Mutating a nanobody against an Achromobacter SWIM-type domain-containing protein

The target is a SWIM-type domain-containing protein from Achromobacter.

Target sequence: MANTVQITATPKPFVVFLRGLDARVARTKATGMFDDESRYMELGYSQMLAHVQGREDFSRGRDAENVPPLLADVAELASAWVDGWNAAEESIAMAECSCCYDGFGNPCPHHG

Starting nanobody, numbered sequentially: EVQLVESGGGLVQAGGSLRLSCVASGITIRRNYMAWYRQPPGNERDWVATIFYDFTLYADSVKGRFTVSRDNAKNTLYLQMNSLEPEDTATYYCWDRPNQIWGQGTLVTVSS

Folding the sequences together gives this model.
């Protein structure tokens, strides 16, 4: 019995990370789905991915106008990205509130 | 060993509430795309709810009544089910998309 050998002597691919690619791929997959519920779930996943990209882009110092080109021409993906960017900004603002870091246990008058 | 184990099912009167748990072992579920599905007796498995990071998505039939959540410290996914109806009677399964694994299920019976 001959063993099966996978012959895949290929060069390593050149992977270029593009912001929003995973969200755009999920959206494209969704447009090909015939089942309404499956399409709804995959569209939701694409928007969740765009939101996550926004959070990451904020943490990497990108400004709010720097919407990834792969997301910018699809309104719901661009909006999700902006929502994620804003959510990350708000999280940092809360984390930097000095009364929330008061080690003496005093209640924070700004956040409850 | 990689496992998802559901619990919390049982018999409940219509209008009642239950909370299901899905404890993961062998994997970390933090931020994972995870979902609850249900299989009514004699029927196919239907999607119920999804969580990814802190995003959630719900089937129309459960919106406003069910809440999916995750406790990363306990590596556990939850489904809070309120205002239960006899149509909610099913075996409930959790699913982890990155690892493509299912739990064994927990039975929920809603009596009128």
């Amino acid at each position: 019995m001959a063993n099966t050998v996978q012959i895949t002597a290929t060069p390593k691919p050149f992977v270029v990370f593009l912001r929003g690619l995973d969200a755009r791929v999920a959206r494209t997959k969704a447009t090909g789905m015939f089942d309404d519920e499956s399409r709804y779930m995959e569209l939701g996943y694409s928007q969740m991915l765009a939101h996550v990209q926004g959070r990451e882009d904020f943490s990497r110092g990108r400004d709010a106008e720097n919407v990834p080109p792969l997301l910018a021409d699809v309104a719901e993906l661009a909006s999700a990205w902006v929502d994620g960017w804003n959510a990350a900004e708000e999280s940092i603002a809360m984390a930097e509130c000095s009364c929330c870091y008061d080690g003496f246990g005093n209640p924070c008058p700004h956040h409850g | 060993e990689v496992q998802l184990v559901e619990s919390g099912g049982g018999l409940v009167q219509a209008g009642g509430s239950l909370r299901l748990s899905c404890v993961a072992s062998g994997i970390t579920i933090r931020r994972n795309y995870m979902a609850w599905y249900r299989q009514p007796p004699g029927n196919e498995r239907d999607w119920v709810a999804t969580i990814f990071y802190d995003f959630t998505l719900y089937a129309d039939s459960v919106k406003g009544r069910f809440t999916v959540s995750r406790d990363n410290a306990k590596n556990t996914l939850y489904l809070q089910m309120n205002s239960l109806e006899p149509e909610d009677t099913a075996t409930y399964y959790c699913w982890d998309r990155p690892n493509q694994i299912w739990g064994q299920g927990t039975l929920v019976t809603v009596s009128s």

No binding measurements are involved here; every structure and outcome is a prediction.

1. Benchmarked against the starting template, the Y53M/Y58H variant ranks lower for predicted binding. In the template, the binder's CDR2 residue Tyr53 rests on target Val52, while Tyr58 only grazes target Tyr40. Trading the Tyr53 ring for a flexible chain may cost hydrophobic contact, but the variant has no reliable pose to check this against.

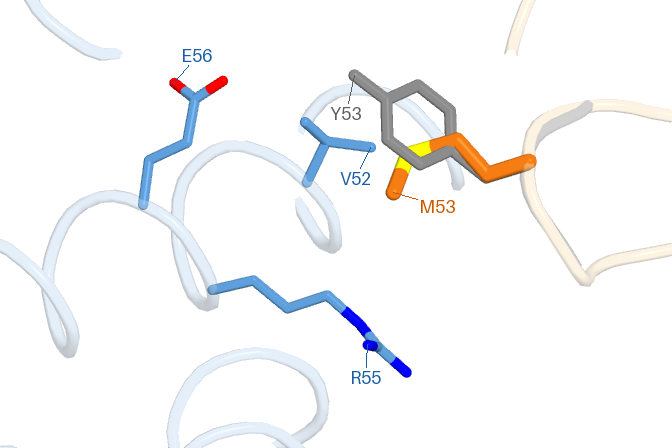
Y53M near target Val52, Arg55 and Glu56, with the old side chain gray, the new one orange and target residues blue. Only one of the repeated predictions is pictured each time, with dashes for its possible hydrogen bonds; a bond that most other predictions lack is treated as absent in the text.

2. With F55W and R97Y, the binder likely ranks below the template. Its Phe55 lies against target Met48 and His51. Arg97, in CDR3, forms a salt bridge with target Glu42 and leans on Tyr45, despite the like charge of Lys29 nearby. Tyrosine cannot keep that bridge and tryptophan needs more room, though the uncertain pose confirms neither explanation.

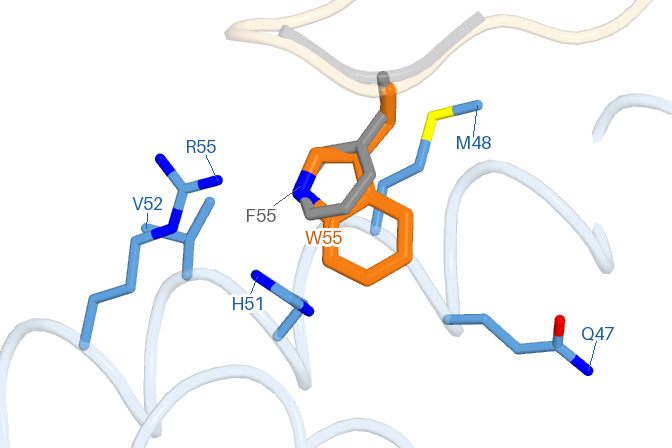
F55W laid onto the template's pose, with target Gln47, Met48, His51, Val52 and Arg55.

3. R30E with F52L leaves the predicted stability of the complex about unchanged, so the template stays. The binder's Arg30, in CDR1, has no lasting target contact, whereas Phe52 touches target Tyr45, Met48 and Leu49. Leucine may be an adequate hydrophobic substitute, although its placement is unresolved.

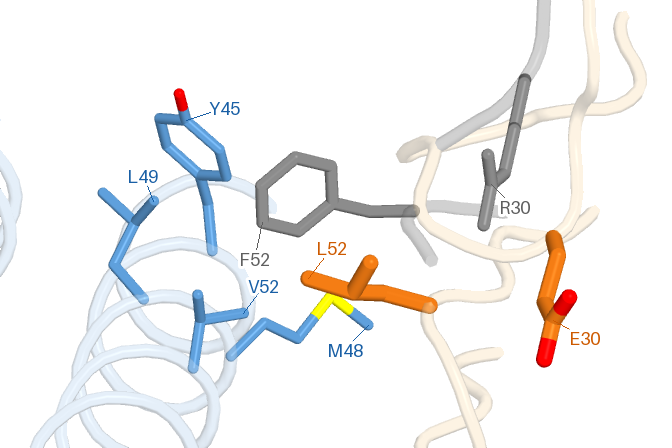
F52L and R30E, with target Tyr45, Met48, Leu49 and Val52.

4. The binder with D54E and L57I is a weaker predicted hit than the template. Its Asp54 pairs with target Arg55, and Leu57 sits on target Tyr40 and Met48. Both mutations preserve chemistry but change shape: glutamate is longer, and isoleucine branches next to the backbone. Geometry may therefore matter, but no dependable pose emerges.

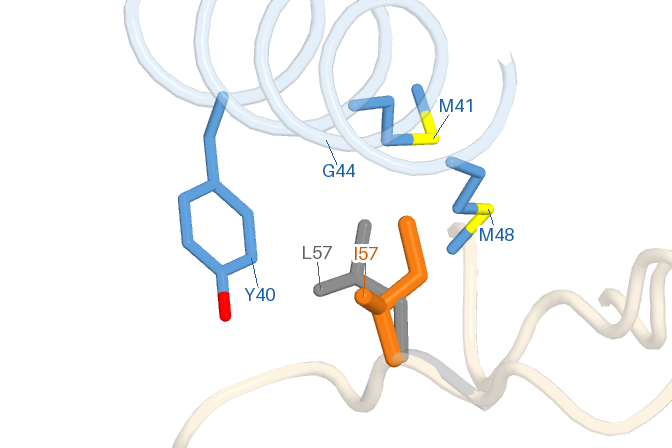
L57I laid onto the template's pose, with target Tyr40, Met41, Gly44 and Met48.

5. Set against the template, the F52L/F55S variant ranks far higher for predicted binding and becomes the new template. The pose shifts. The binder's Leu52 contacts target Met48 and Val52, where phenylalanine touched Tyr45, Met48 and Leu49. Ser55 gives up the ring's contacts with target Met48 and His51 and hydrogen bonds to Arg55, which loses its salt bridge with binder Asp54. Binder Tyr33 gains a hydrogen bond to the backbone of target Tyr45 and a contact with Met48. In the framework, Tyr37 meets target Tyr40, while Trp47 leaves target Glu37 and Met41. Removing two bulky rings plausibly lets the nanobody settle differently against the helical surface. F52L brought no gain alongside R30E, which hints that Ser55 matters, alone or together with Leu52.

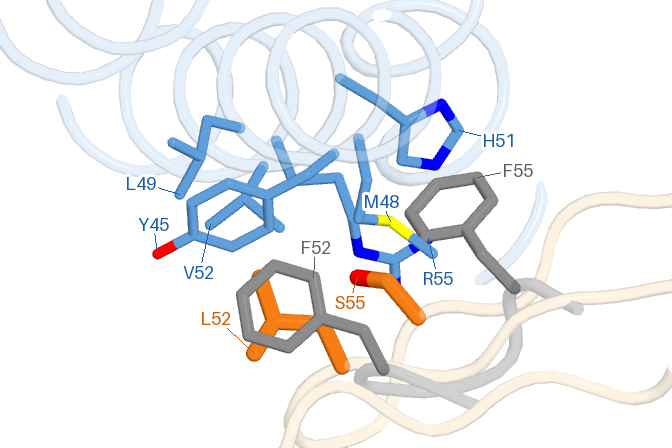
F52L and F55S, with target Tyr45, Met48, Leu49, His51, Val52 and Arg55.

6. With S55A and L57P, the binder likely falls far below the template. Alanine lacks the hydroxyl that Ser55 offers target Arg55. Proline replaces Leu57, which now lies on target Met48 and His51, and may also distort the backbone of CDR2. The model cannot place this variant with confidence.

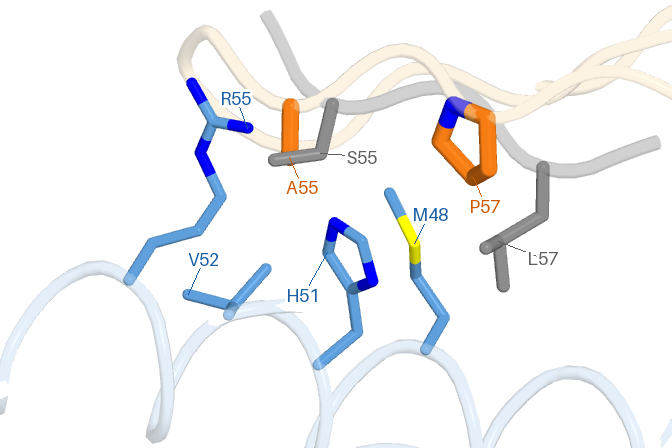
S55A and L57P, with target Met48, His51, Val52 and Arg55.

7. Y33S with S55Y is predicted to destabilize the complex. The binder's Ser33 still touches target Tyr45 but loses the backbone hydrogen bond and the Met48 contact. Tyr55 trades the bond to target Arg55 for packing on Met48 and His51, much like the original phenylalanine. The pose moves again, restoring starting contacts of binder Trp47 with target Glu37 and Met41, and of Leu57 with target Tyr40. Meanwhile, binder Tyr37 leaves target Tyr40 and Met41, and binder Arg45 loses a salt bridge with target Glu37. A ring at 55 may favor the earlier arrangement, though Y33S could contribute too.

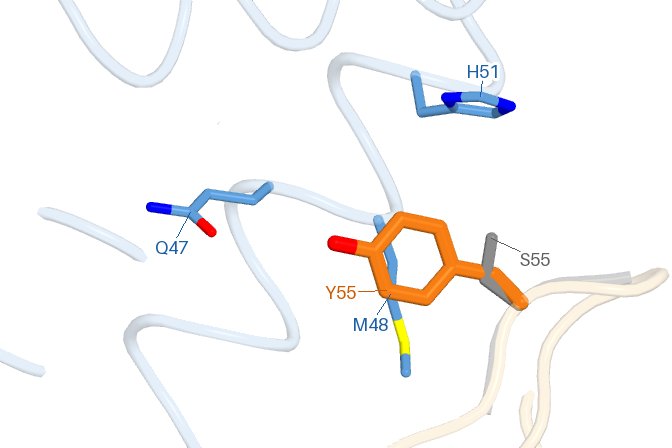
S55Y, with the template laid onto the new pose, beside target Gln47, Met48 and His51.

8. The binder carrying L57N and R97N is a far weaker predicted hit than the template. Asparagine at 57 puts a polar amide where leucine covered target Met48 and His51. At 97, it has neither the charge nor the reach of arginine for target Glu42. Either could hurt, and no trustworthy pose separates them.

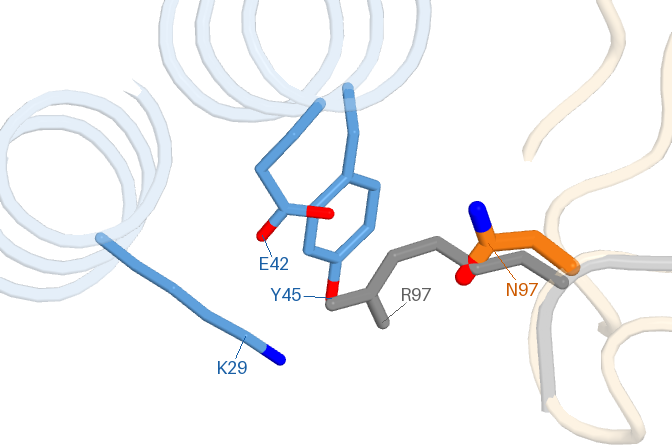
R97N laid onto the template's pose, with target Lys29, Glu42 and Tyr45.

9. Compared with the template, the Y33G/R97S variant ranks far lower for predicted binding. The binder's Tyr33 and Arg97 both lie against target Tyr45, so shrinking them probably exposes that ring, besides removing a hydrogen bond and the bridge to Glu42. The variant's own pose is uncertain.

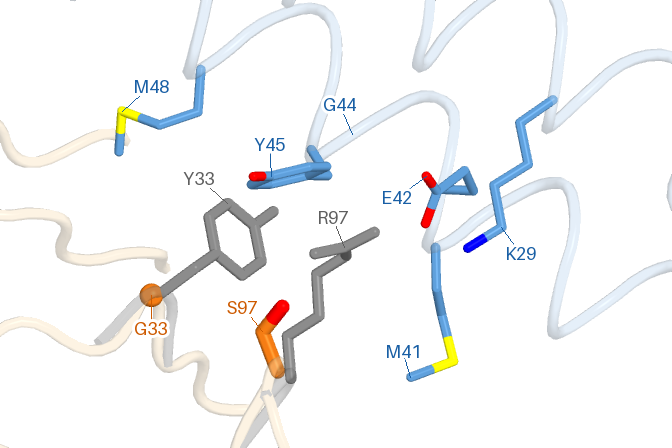
R97S and Y33G laid onto the template's pose, with target Lys29, Met41, Glu42, Gly44, Tyr45 and Met48.

10. With L52V and L57I, the binder likely ranks well below the template and has no convincing pose. Its two leucines share target Met48, with Leu52 also reaching Val52 and Leu57 reaching His51. Both replacements are hydrophobic but branch earlier, and valine is shorter, so hydrophobicity alone appears insufficient.

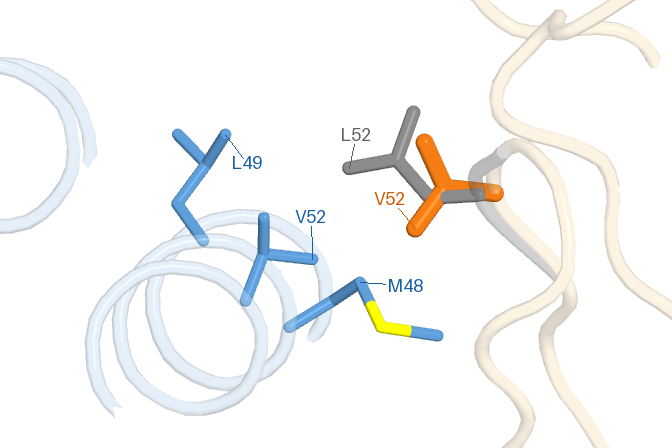
L52V laid onto the template's pose, with target Met48, Leu49 and Val52.

11. Y53F with R97P strongly destabilizes the modelled complex. Phenylalanine keeps the ring that binder Tyr53 lays on target Val52, whereas proline removes the charge facing target Glu42 and constrains CDR3. R97P is the likelier cause on chemical grounds, but it is not isolated and the pose is unreliable.

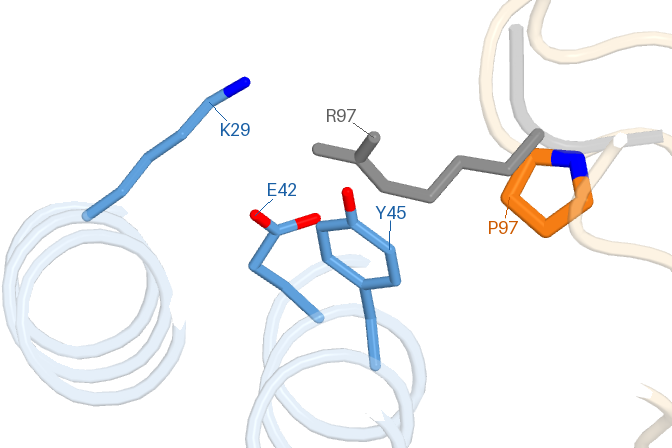
R97P laid onto the template's pose, with target Lys29, Glu42 and Tyr45.

12. The binder with S55P and L57F comes out as a much weaker predicted hit. Proline cannot reproduce serine's hydrogen bond to target Arg55, and a rigid ring at 57 may fit Met48 and His51 less well than leucine. Without a firm pose, both remain inferences.

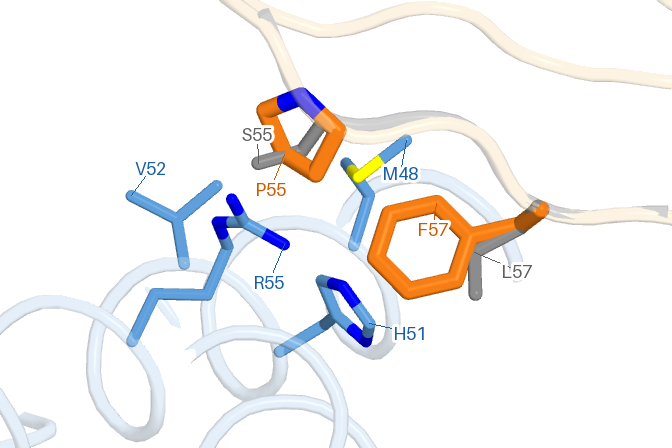
L57F and S55P laid onto the template's pose, with target Met48, His51, Val52 and Arg55.

13. Benchmarked against the template, the Y33N/L52V variant ranks far lower for predicted binding. Both mutations shorten binder side chains that touch target Met48, and asparagine is unlikely to reach the Tyr45 backbone as tyrosine does. Thinner coverage of this patch is a plausible cause, though the docking is unresolved.

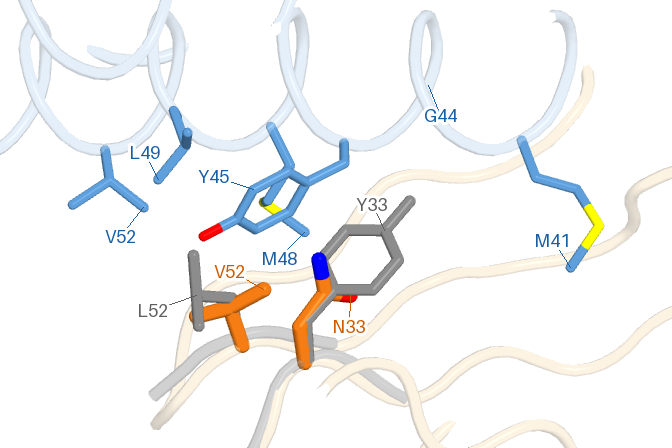
L52V and Y33N laid onto the template's pose, with target Met41, Gly44, Tyr45, Met48, Leu49 and Val52.

14. With Y33F and Y53F, the binder likely ranks far below the template and lacks a settled pose. Only two hydroxyls are removed. The binder's Tyr53 simply rests on target Val52, while Tyr33 hydrogen bonds to the backbone of target Tyr45, making its hydroxyl the stronger suspect.

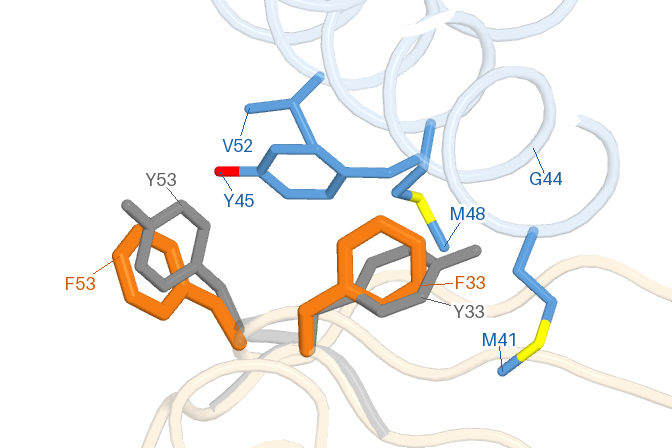
Y33F and Y53F laid onto the template's pose, with target Met41, Gly44, Tyr45, Met48 and Val52.

15. R30E with L57M is predicted to stabilize the complex, and both mutations enter the template. The binder's Met57 keeps leucine's contacts with target Met48 and His51 and adds Gln47, perhaps because a longer, unbranched chain can follow the helix surface. Neither arginine nor glutamate at 30 makes a steady target contact. The contacts thus point to Met57, but an electrostatic contribution from R30E cannot be excluded.

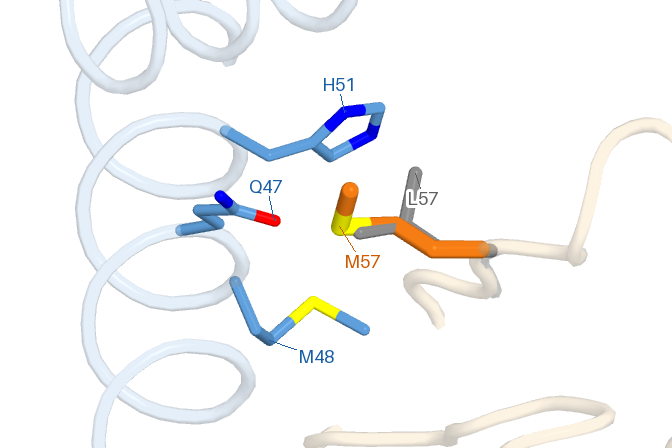
L57M, with target Gln47, Met48 and His51.

16. The binder with N32Q and Y33F is a far weaker predicted hit than the template. Its residue 32 has no stable target contact before or after. Phe33 still sits on target Tyr45 and Met48, but the backbone hydrogen bond disappears, as does a hydrogen bond from binder Arg97 to Tyr45. Together with variant 14, this suggests that the Tyr33 hydroxyl matters, although Y33F never appears alone.

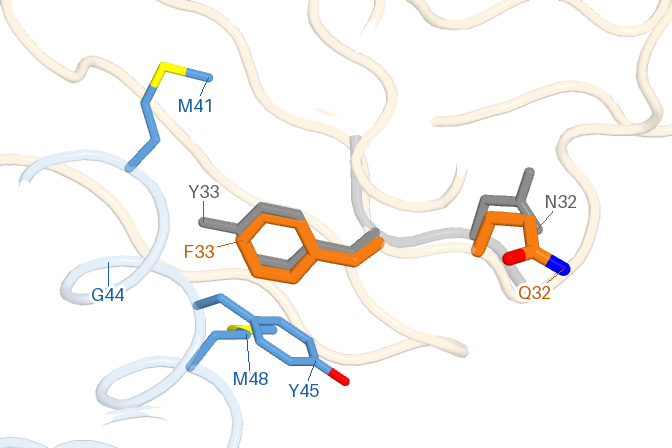
Y33F and N32Q, with target Met41, Gly44, Tyr45 and Met48.

The best design is variant 15, carrying R30E, F52L, F55S and L57M. It ranks far above the start for predicted binding, with moderate confidence in its modelled interface.

Final sequence: EVQLVESGGGLVQAGGSLRLSCVASGITIERNYMAWYRQPPGNERDWVATILYDSTMYADSVKGRFTVSRDNAKNTLYLQMNSLEPEDTATYYCWDRPNQIWGQGTLVTVSS

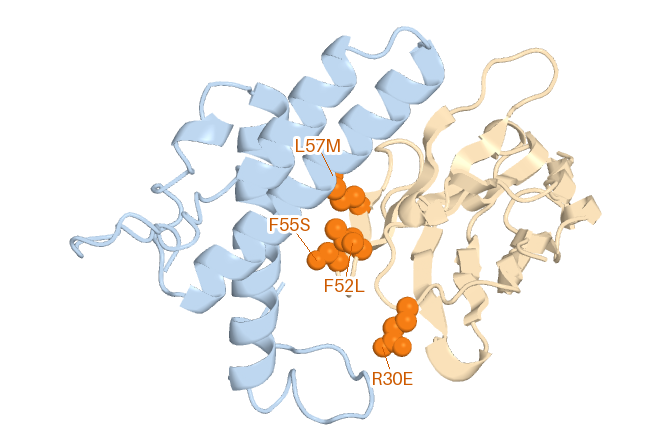
The final complex, with the target pale blue, the binder pale orange and side chains that differ from the start as orange spheres.

On this target, the predictions favor hydrophobic coverage of the helical surface around Met48, bordered by polar contacts. In CDR2, that means leucine at 52 for target Met48 and Val52, tyrosine at 53 for Val52, a small hydroxyl-bearing serine at 55 for Arg55, and flexible methionine at 57 for Gln47, Met48 and His51. Binder Tyr33 supplies both a ring and a hydrogen bond at target Tyr45, while Arg97 contacts the same residue and pairs with Glu42. Supporting contacts, not mutated here, come from binder Tyr37, Trp95 and Trp102 on target Met41, Trp47 on target Tyr40, and Arg45 on target Glu37.

Because the mutations come in pairs, the warnings for individual positions are tentative. The predictions disfavor replacing Tyr33, even with phenylalanine, removing the charge at 97, or putting a ring back at 55. They also weigh against valine at 52, isoleucine, asparagine or phenylalanine at 57, and proline at 55, 57 or 97.